# Mutating an antibody Fv against a Kytococcus protein

The target is a predicted acetyltransferase from Kytococcus: MSEVTIRSNPETSRYEALLDGEVVGLADYRLAGQTMEITHTETDAGHQGQGIAGQVVRTALDDARSKGLSVIPTCPYVENWISEHPDYQDLLAEKR

The starting Fv, numbered sequentially along each chain, is: VH: EVQLVESGGGLVQPGRSLRLSCAASGFDFDYGNMHWVRQAPGKGLEWVSGINGVLGKTDYADSVKGRFTISRDNAKNSLYLQMNSLRAEDTALYYCAKDEFDEYLDDRYLDYWGQGTLVTVSS VL: DIQMTQSPSSLSASVGDRVTITCRASQSIGIALNWFQHKPGKAPKLLIYGASNLQSGVPSRFSGSGSGTDFTLTISSLQPEDFATYYCQQSNFFTRTTFGQGTKLEIK

Backbone model:
């Protein structure tokens, strides 16, 4: 029962990680046309080092794919995460 | 078996240009972050420049900004450093390096290095 | 930019000694601090990442500690192959990184 769940919160334009009903991590985004820009990530100080940020990012990117969106990772954590996850690199709005 | 092999070093006169190359293998180069780090004789390690694989962003140490340009060619798995307006102070052993990101620690570190290519800037 | 200051600049020690090298950051960097060993004619070698995590293949006599601004590399029992120059490194996300000025460890 201590597992983190990730939800989409479109009213505040973010993905949220929940543990026992408390938000313990998040990723903020902006939508523009067919592009999701992920601008900020945050993990609660008491929950760092548990892979929460990676789970939030993975969920956000999976959701972007299911919606046919491309991604701009302006958040440094997301950019670094994508650099290490080849299966998510096809989502990048600007191909390299 | 990550391998990085630098080339293109040599003796050049001040004010001239030189292009360094780094051939990479053993990892997915296309989105990897790459760096140049140098060591002048009798001095410590100095980061020179980096290029991000995801967004293609570049950055430079103040000592080389405006004179050096980092670039990559993903089709050739190669990293480059174009060095213009060379000065005696640029004399160094130049290393190509790859970084790695640990998503749990939120830490980035240069885990693989080439053997370096020597650049000597002298009249 | 973040300044990294190593101490001492050099030291002499004997095989079997316990050696401590320190690194101070000009502002808090959490645990984003790495340690390298560099021998003449060789590429730098990563020893410790994330302040205290031992890289694969590095002997257990090496250890790292610290967080925030103050970090320590310790060699518990110095071996002949440990005579080298040691660097701490702080990396910002993505593009910038900063090395300390180095600590040269010499045989006494």

All structures and binding changes here come from computation, and none has been measured.

## 1. Heavy glutamate 100 to tyrosine

Heavy Glu100, in CDR-H3, starts close to the like-charged target Glu84. With tyrosine in its place, computed binding goes up, and this design becomes the current lead. Tyr100 packs against Glu84, so the gain probably comes from trading a repulsion for a useful contact.

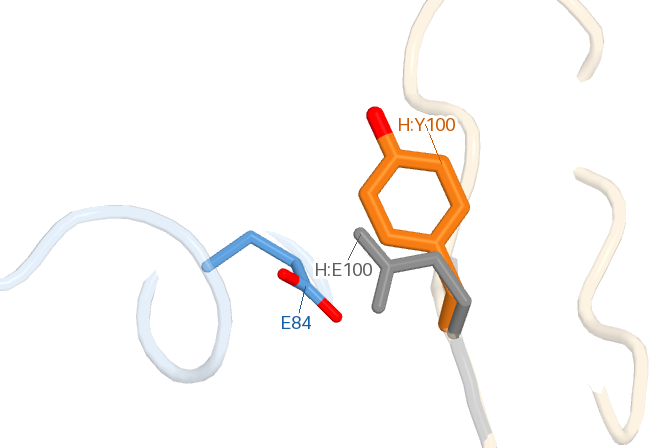
Heavy glutamate 100 to tyrosine beside target Glu84, with the old side chain gray, the new one orange and the target blue. These views use one predicted model apiece and draw its polar contacts as dashes; the discussion ignores those that don't recur across predictions.

## 2. Heavy phenylalanine 101 to glycine

Next along the loop, heavy Phe101 lies against target Tyr77, Asn80 and Trp81, while its backbone hydrogen-bonds to Glu84. The glycine design is predicted to bind far more weakly and is dropped. It has no reliable docked structure, plausibly because glycine both removes the ring and loosens the loop.

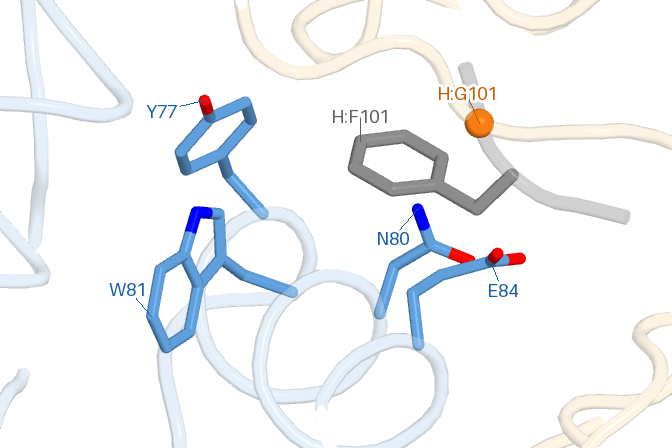
Heavy phenylalanine 101 to glycine, with target Tyr77, Asn80, Trp81 and Glu84.

## 3. Heavy leucine 55 to arginine

In CDR-H2, heavy Leu55 rests on target Pro73 and Glu79. Arginine leaves computed binding about where it was, so leucine stays. Arg55 keeps both contacts and adds a backbone hydrogen bond to Glu79, but no salt bridge. Its long aliphatic stem may simply stand in for leucine.

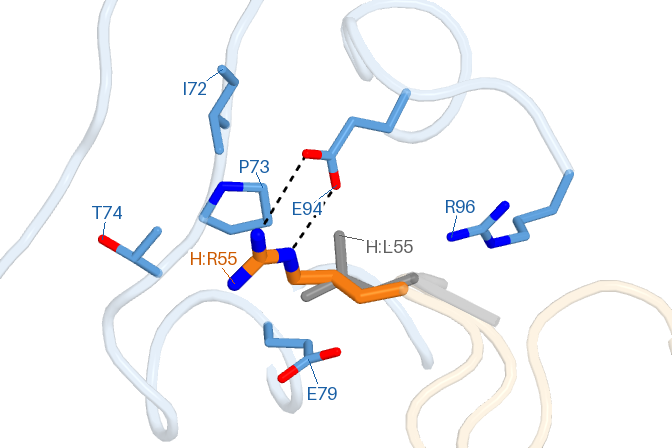
Heavy leucine 55 to arginine, with target residues including Pro73, Glu79 and Arg96.

## 4. Heavy tyrosine 31 to glycine, valine 54 to asparagine and glutamate 103 to leucine

These mutations span all three heavy CDRs. Heavy Tyr31 contacts target Gln89, Leu92 and Arg96, and heavy Val54 sits among target Glu79, Ile82, Ser83 and Leu92. Heavy Glu103 hydrogen-bonds to target Trp81 and His85 and, through its backbone, Tyr77.

The predicted effect is strongly negative, and the current lead stands. The Fv can no longer be placed with confidence. Losing an aromatic ring, a hydrophobic contact and polar bonds could each matter, but this design cannot separate them.

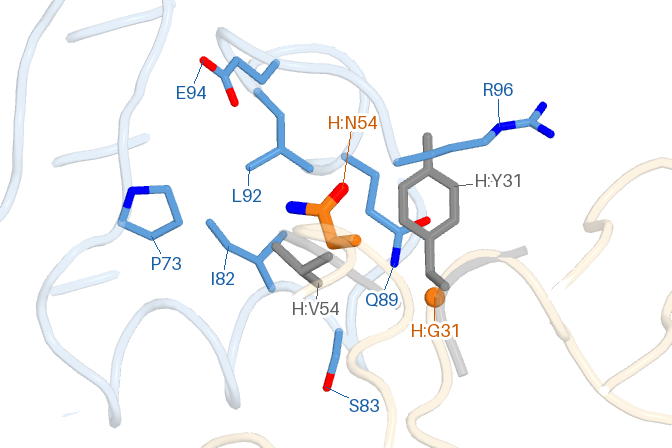
Heavy valine 54 to asparagine and tyrosine 31 to glycine, overlaid on the earlier pose near target Ile82, Ser83, Gln89, Leu92 and Arg96.

## 5. Heavy phenylalanine 101 to isoleucine

Here a branched aliphatic side chain replaces the ring that meets target Tyr77, Asn80 and Trp81. Computed binding goes down sharply, and phenylalanine is retained. No trustworthy pose emerges, which suggests that hydrophobicity alone is insufficient: isoleucine may lack the reach or shape for this aromatic patch.

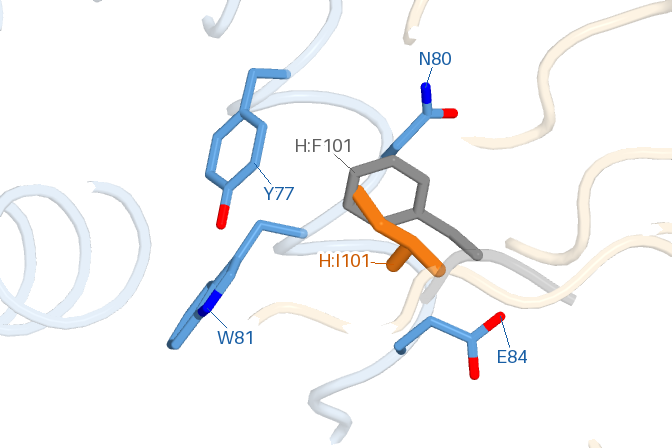
Heavy phenylalanine 101 to isoleucine, with target Tyr77, Asn80, Trp81 and Glu84.

## 6. Heavy arginine 108 to tyrosine

Heavy Arg108, in CDR-H3, only grazes target Asn80. The predicted effect of tyrosine is neutral, and it is not adopted. Tyr108 has no lasting contact with the target. Elsewhere, heavy Asn33 gains a hydrogen bond to target Asn80, while target Glu79 gains one from the heavy Leu55 backbone and a salt bridge with heavy Lys57. Why these bring no net benefit is unclear.

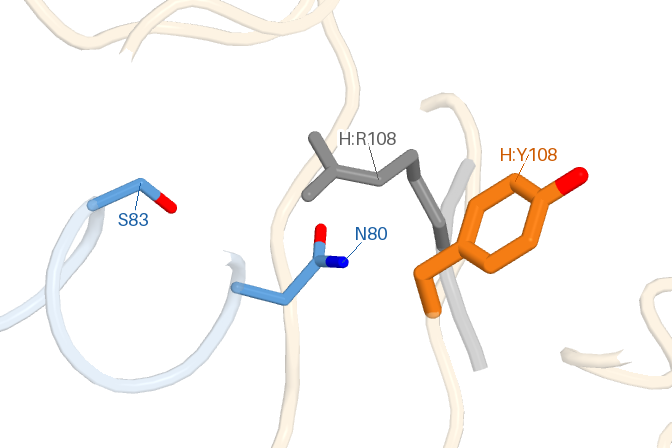
Heavy arginine 108 to tyrosine, with target Asn80 and Ser83.

## 7. Heavy glutamate 103 to serine

Heavy Glu103 leans on target Trp81, hydrogen-bonds to it and His85, and reaches target Tyr77 with a backbone bond. The serine design is predicted to bind more tightly and becomes the current lead.

Ser103 keeps the backbone bond and the packing but gives up both side-chain bonds. Hydrogen bonds appear from heavy Asn33 to target Asn80, and from the backbones of heavy Tyr31 and Leu55 to target Ser83 and Glu79, respectively. A small neutral residue may avoid the cost of partly burying a carboxylate and let neighboring loops settle.

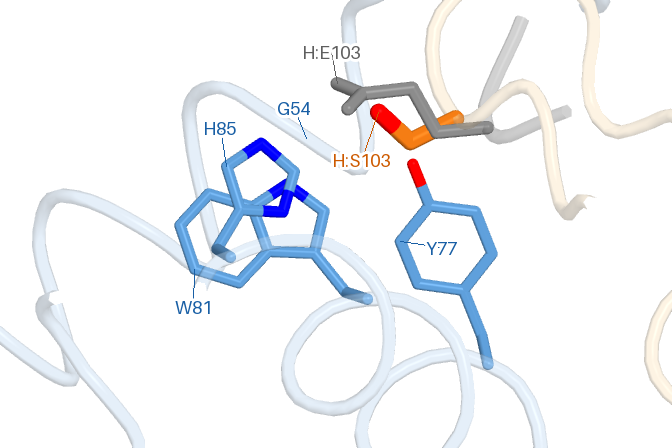
Heavy glutamate 103 to serine, with target Gly54, Tyr77, Trp81 and His85.

## 8. Heavy aspartate 111 to alanine

Near the base of CDR-H3, heavy Asp111 makes no consistent target contact. Computed binding is essentially unchanged with alanine, so the current lead remains. Ala111 is equally uninvolved. Heavy Lys98 gains a salt bridge with target Glu84, and heavy Asp106 a hydrogen bond to target Tyr77, without evident benefit.

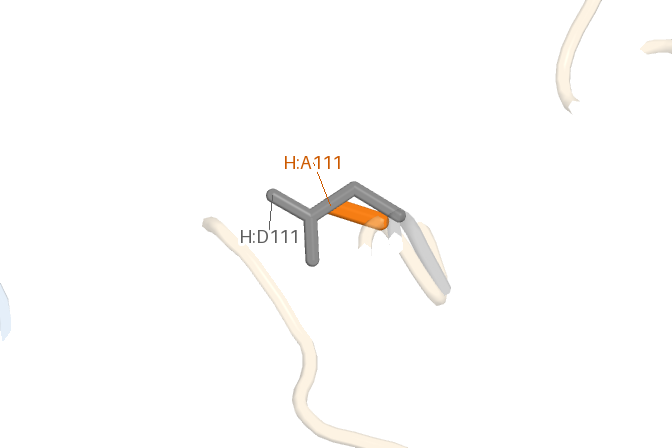
Heavy aspartate 111 to alanine, with no target residue near enough to draw.

## 9. Heavy phenylalanine 101 to methionine

A flexible thioether now replaces the ring lying on target Tyr77, Asn80 and Trp81. This mutation is expected to hurt and is not kept. Met101 touches the same residues and preserves the backbone bond to target Glu84, while heavy Asp106 and light Phe93 pick up contacts with target Tyr77 and Asn80. Methionine seems to reach the patch but probably fits it less well than a rigid, flat ring.

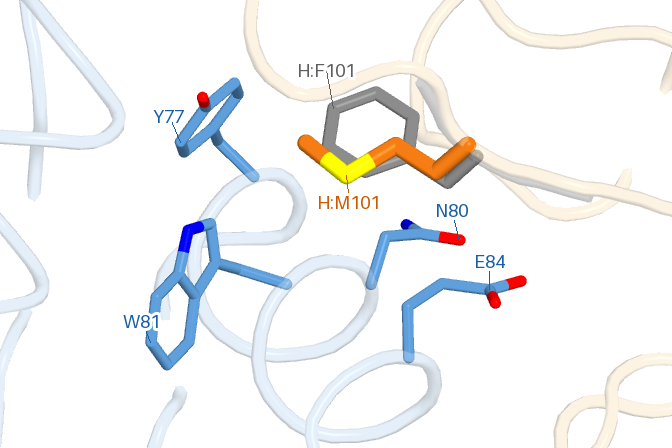
Heavy phenylalanine 101 to methionine, with target Tyr77, Asn80, Trp81 and Glu84.

## 10. Heavy phenylalanine 101 to serine

This design puts a small hydroxyl-bearing side chain where the same ring meets target Tyr77, Asn80 and Trp81. It is far inferior by the score and is set aside. Its placement on the target is uncertain, and serine is presumably too short and polar to cover the patch.

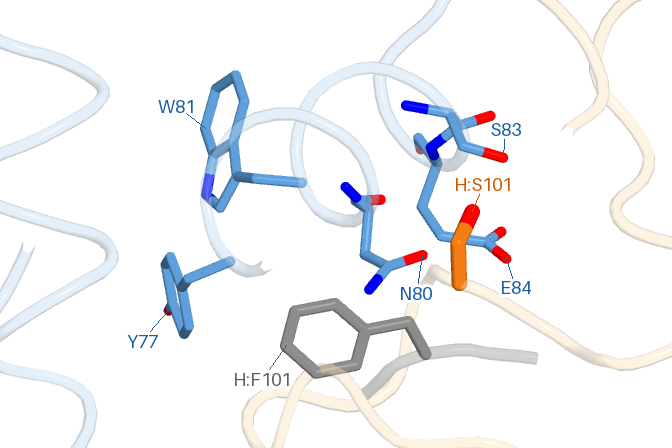
Heavy phenylalanine 101 to serine, overlaid on the earlier pose near target Tyr77, Asn80, Trp81 and Glu84.

## 11. Heavy tyrosine 109 to phenylalanine

The mutation removes a hydroxyl from a CDR-H3 residue that has no regular partner on the target. Predicted binding holds level, and tyrosine stays. Phe109 does not engage the target either, so the hydroxyl appears to matter little.

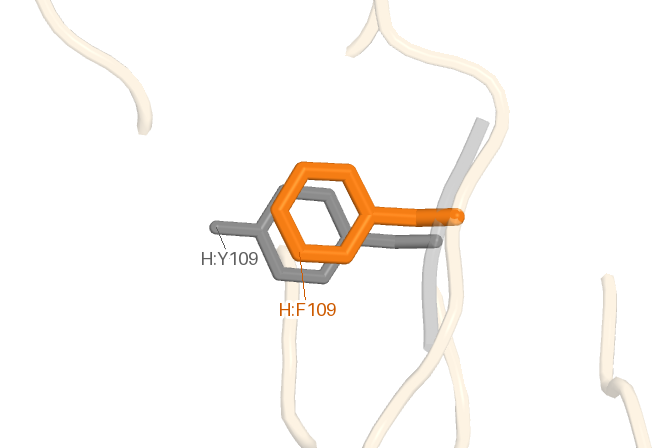
Heavy tyrosine 109 to phenylalanine, with no target residue within drawing range.

## 12. Heavy tyrosine 31 to leucine

In CDR-H1, heavy Tyr31 spreads across target Gln89, Leu92 and Arg96, with a backbone bond to Ser83. Leucine sends computed binding steeply down and is rejected. Leu31 touches target Ser83, Pro86 and Gln89, but the backbone bond and the contacts with Leu92 and Arg96 are gone. The longer aromatic side chain is probably needed to span this surface.

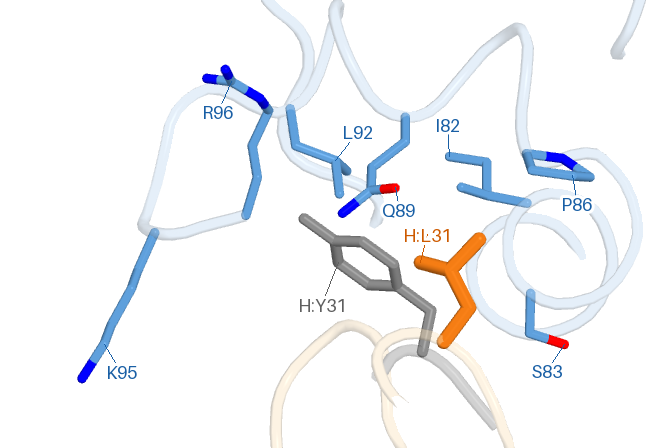
Heavy tyrosine 31 to leucine, with target residues including Ser83, Pro86, Gln89, Leu92 and Arg96.

## 13. Heavy aspartate 99 to asparagine

Heavy Asp99, in CDR-H3, holds a negative charge near target Glu84, and asparagine removes that charge with little change in shape. The predicted effect is large and negative, so aspartate remains.

Asn99 hardly reaches Glu84. Heavy Tyr31 also loses target Arg96, and light Phe93 loses target Pro76 and Tyr77. The local contacts do not explain this result, though the scattered losses suggest that the aspartate supports the loop's conformation.

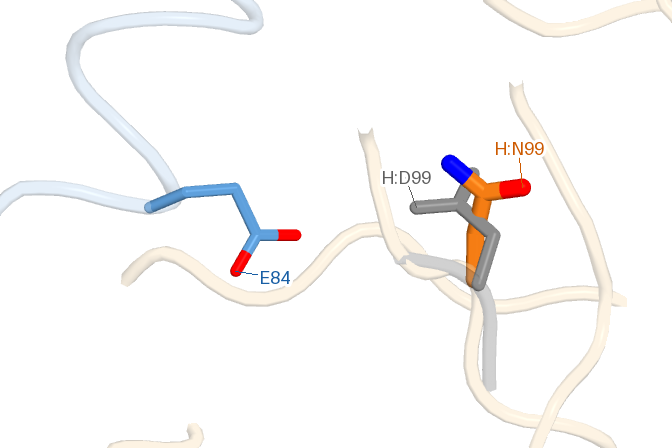
Heavy aspartate 99 to asparagine, beside target Glu84.

## 14. Heavy leucine 55 to glutamate

In the current lead, heavy Leu55 contacts target Pro73 and Glu79, with backbone bonds to Glu79 and Arg96. The glutamate design is predicted to bind much more weakly and is discarded. The Fv shifts, Glu55 finds no stable partner, and heavy Tyr31 comes off target Arg96. Since arginine is tolerated here, repulsion from target Glu79 is a likely cause.

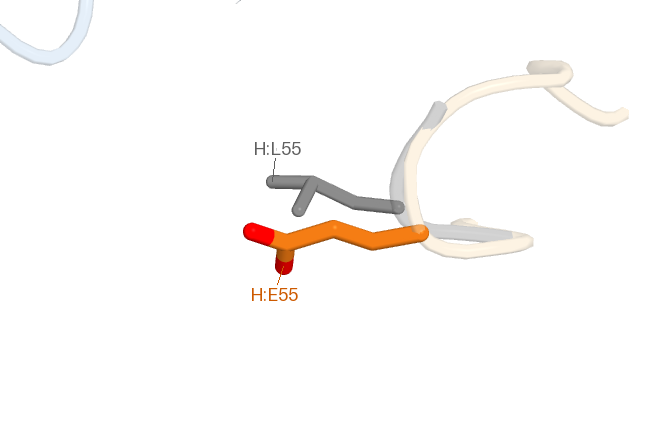
Heavy leucine 55 to glutamate, with the old binder overlaid on the new pose and no target residue close enough to draw.

## 15. Heavy asparagine 33 to leucine

Heavy Asn33, in CDR-H1, hydrogen-bonds to target Asn80. Computed binding goes down with leucine, and asparagine is kept. Leu33 only brushes Asn80. Among other rearrangements, heavy Asn52 switches its hydrogen bond from target Glu79 to Asn80, and heavy Tyr31 trades its backbone bond to target Ser83 for packing. Removing the amide appears to disturb a connected polar network.

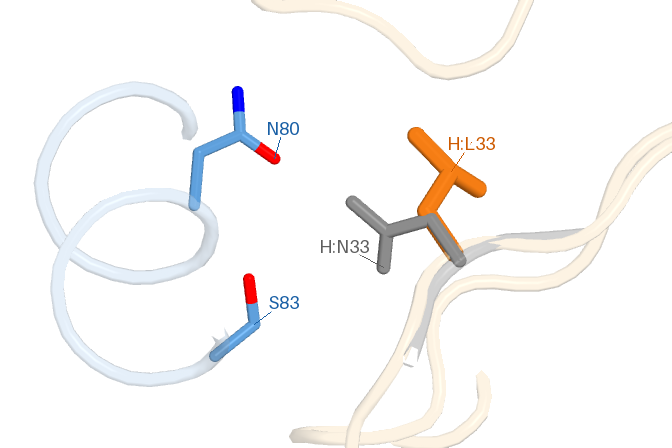
Heavy asparagine 33 to leucine, with target Asn80 and Ser83.

## 16. Heavy aspartate 106 to glycine, heavy aspartate 111 to alanine and light phenylalanine 93 to histidine

In CDR-H3, heavy Asp106 rests against target Tyr77, while heavy Asp111 has no persistent contact. Light Phe93, in CDR-L3, covers target Pro76 and Tyr77 and makes a backbone bond to Asn80. Together the mutations are expected to help, and all three enter the current lead.

Light His93 keeps the phenylalanine's contacts, heavy Gly106 just skims target Tyr77, and heavy Ala111 remains unengaged. No new contact at these positions explains the gain, although less negative charge or a freer loop might contribute. The alanine was neutral alone in design 8, and no single mutation can be credited here.

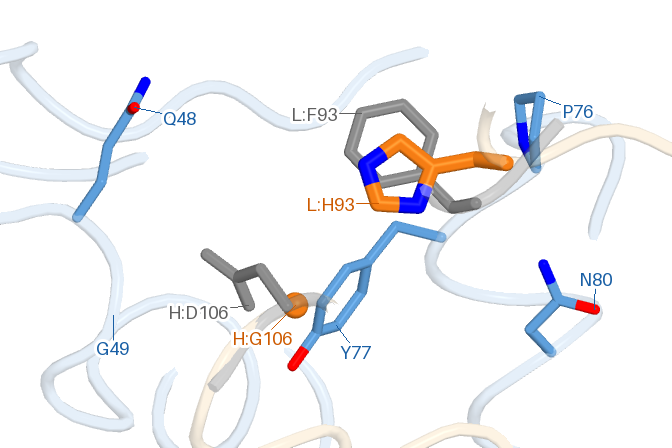
Light phenylalanine 93 to histidine and heavy aspartate 106 to glycine, with target residues including Pro76, Tyr77 and Asn80.

## 17. Heavy leucine 55 to aspartate

Heavy Leu55 still sits on target Pro73 and Glu79, its backbone bonded to the latter. Aspartate is expected to hurt badly and is not carried forward. No dependable complex results, but as with glutamate, an acid beside target Glu79 is the probable trouble.

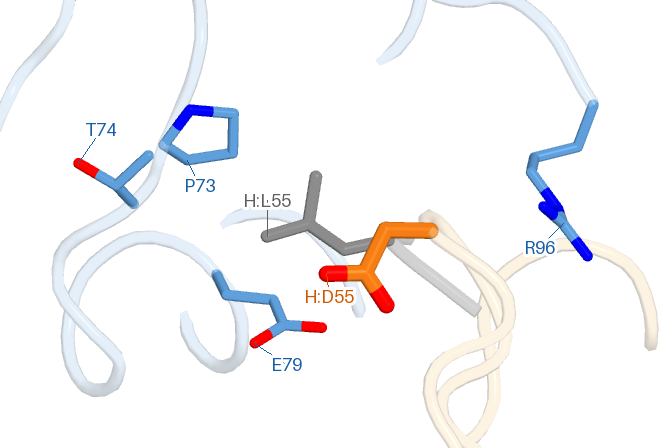
Heavy leucine 55 to aspartate, overlaid on the earlier pose near target Pro73, Thr74, Glu79 and Arg96.

## The final design and what the target wants

Design 16 is the best overall and is predicted to bind far more tightly than the starting Fv. It carries heavy Tyr100, Ser103, Gly106 and Ala111, together with light His93.

Its sequence is: VH: EVQLVESGGGLVQPGRSLRLSCAASGFDFDYGNMHWVRQAPGKGLEWVSGINGVLGKTDYADSVKGRFTISRDNAKNSLYLQMNSLRAEDTALYYCAKDYFDSYLGDRYLAYWGQGTLVTVSS VL: DIQMTQSPSSLSASVGDRVTITCRASQSIGIALNWFQHKPGKAPKLLIYGASNLQSGVPSRFSGSGSGTDFTLTISSLQPEDFATYYCQQSNHFTRTTFGQGTKLEIK

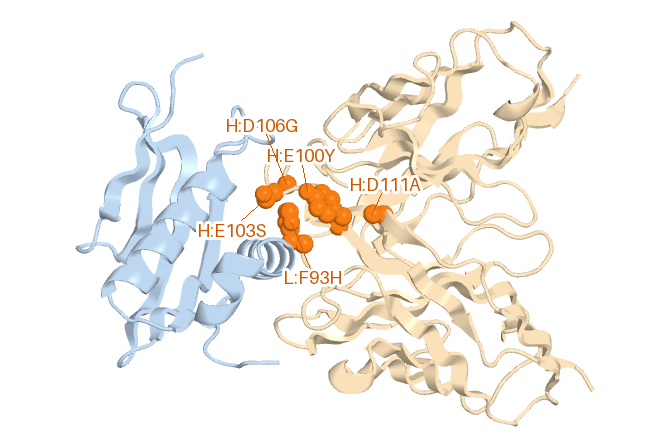
The final complex, with the target pale blue, the binder pale orange and side chains that differ from the start as orange spheres.

The predictions favor two aromatic anchors. Heavy Phe101 covers target Tyr77, Asn80 and Trp81, and every replacement tried lowers computed binding, methionine least. Heavy Tyr31 spans target Gln89, Leu92 and Arg96, where leucine is a poor substitute.

Around these, they favor an amide at heavy 33 for target Asn80, serine over glutamate at heavy 103 beside target Trp81, and leucine or arginine at heavy 55 against target Pro73 and Glu79. The modelled interface also includes heavy Asn52 and Lys57 bonding to target Glu79, heavy Val54 against target Ile82 and Leu92, heavy Tyr104 along target Gly49 to Gly51, and a ring at light 93 over target Pro76 and Tyr77. None of these last positions is tested alone.

The predictions argue against acids at heavy 55 and 100, which face target Glu79 and Glu84. Heavy Asp99 is the exception: it also lies near target Glu84, yet is strongly favored over asparagine, so an apparent charge clash is not always worth removing.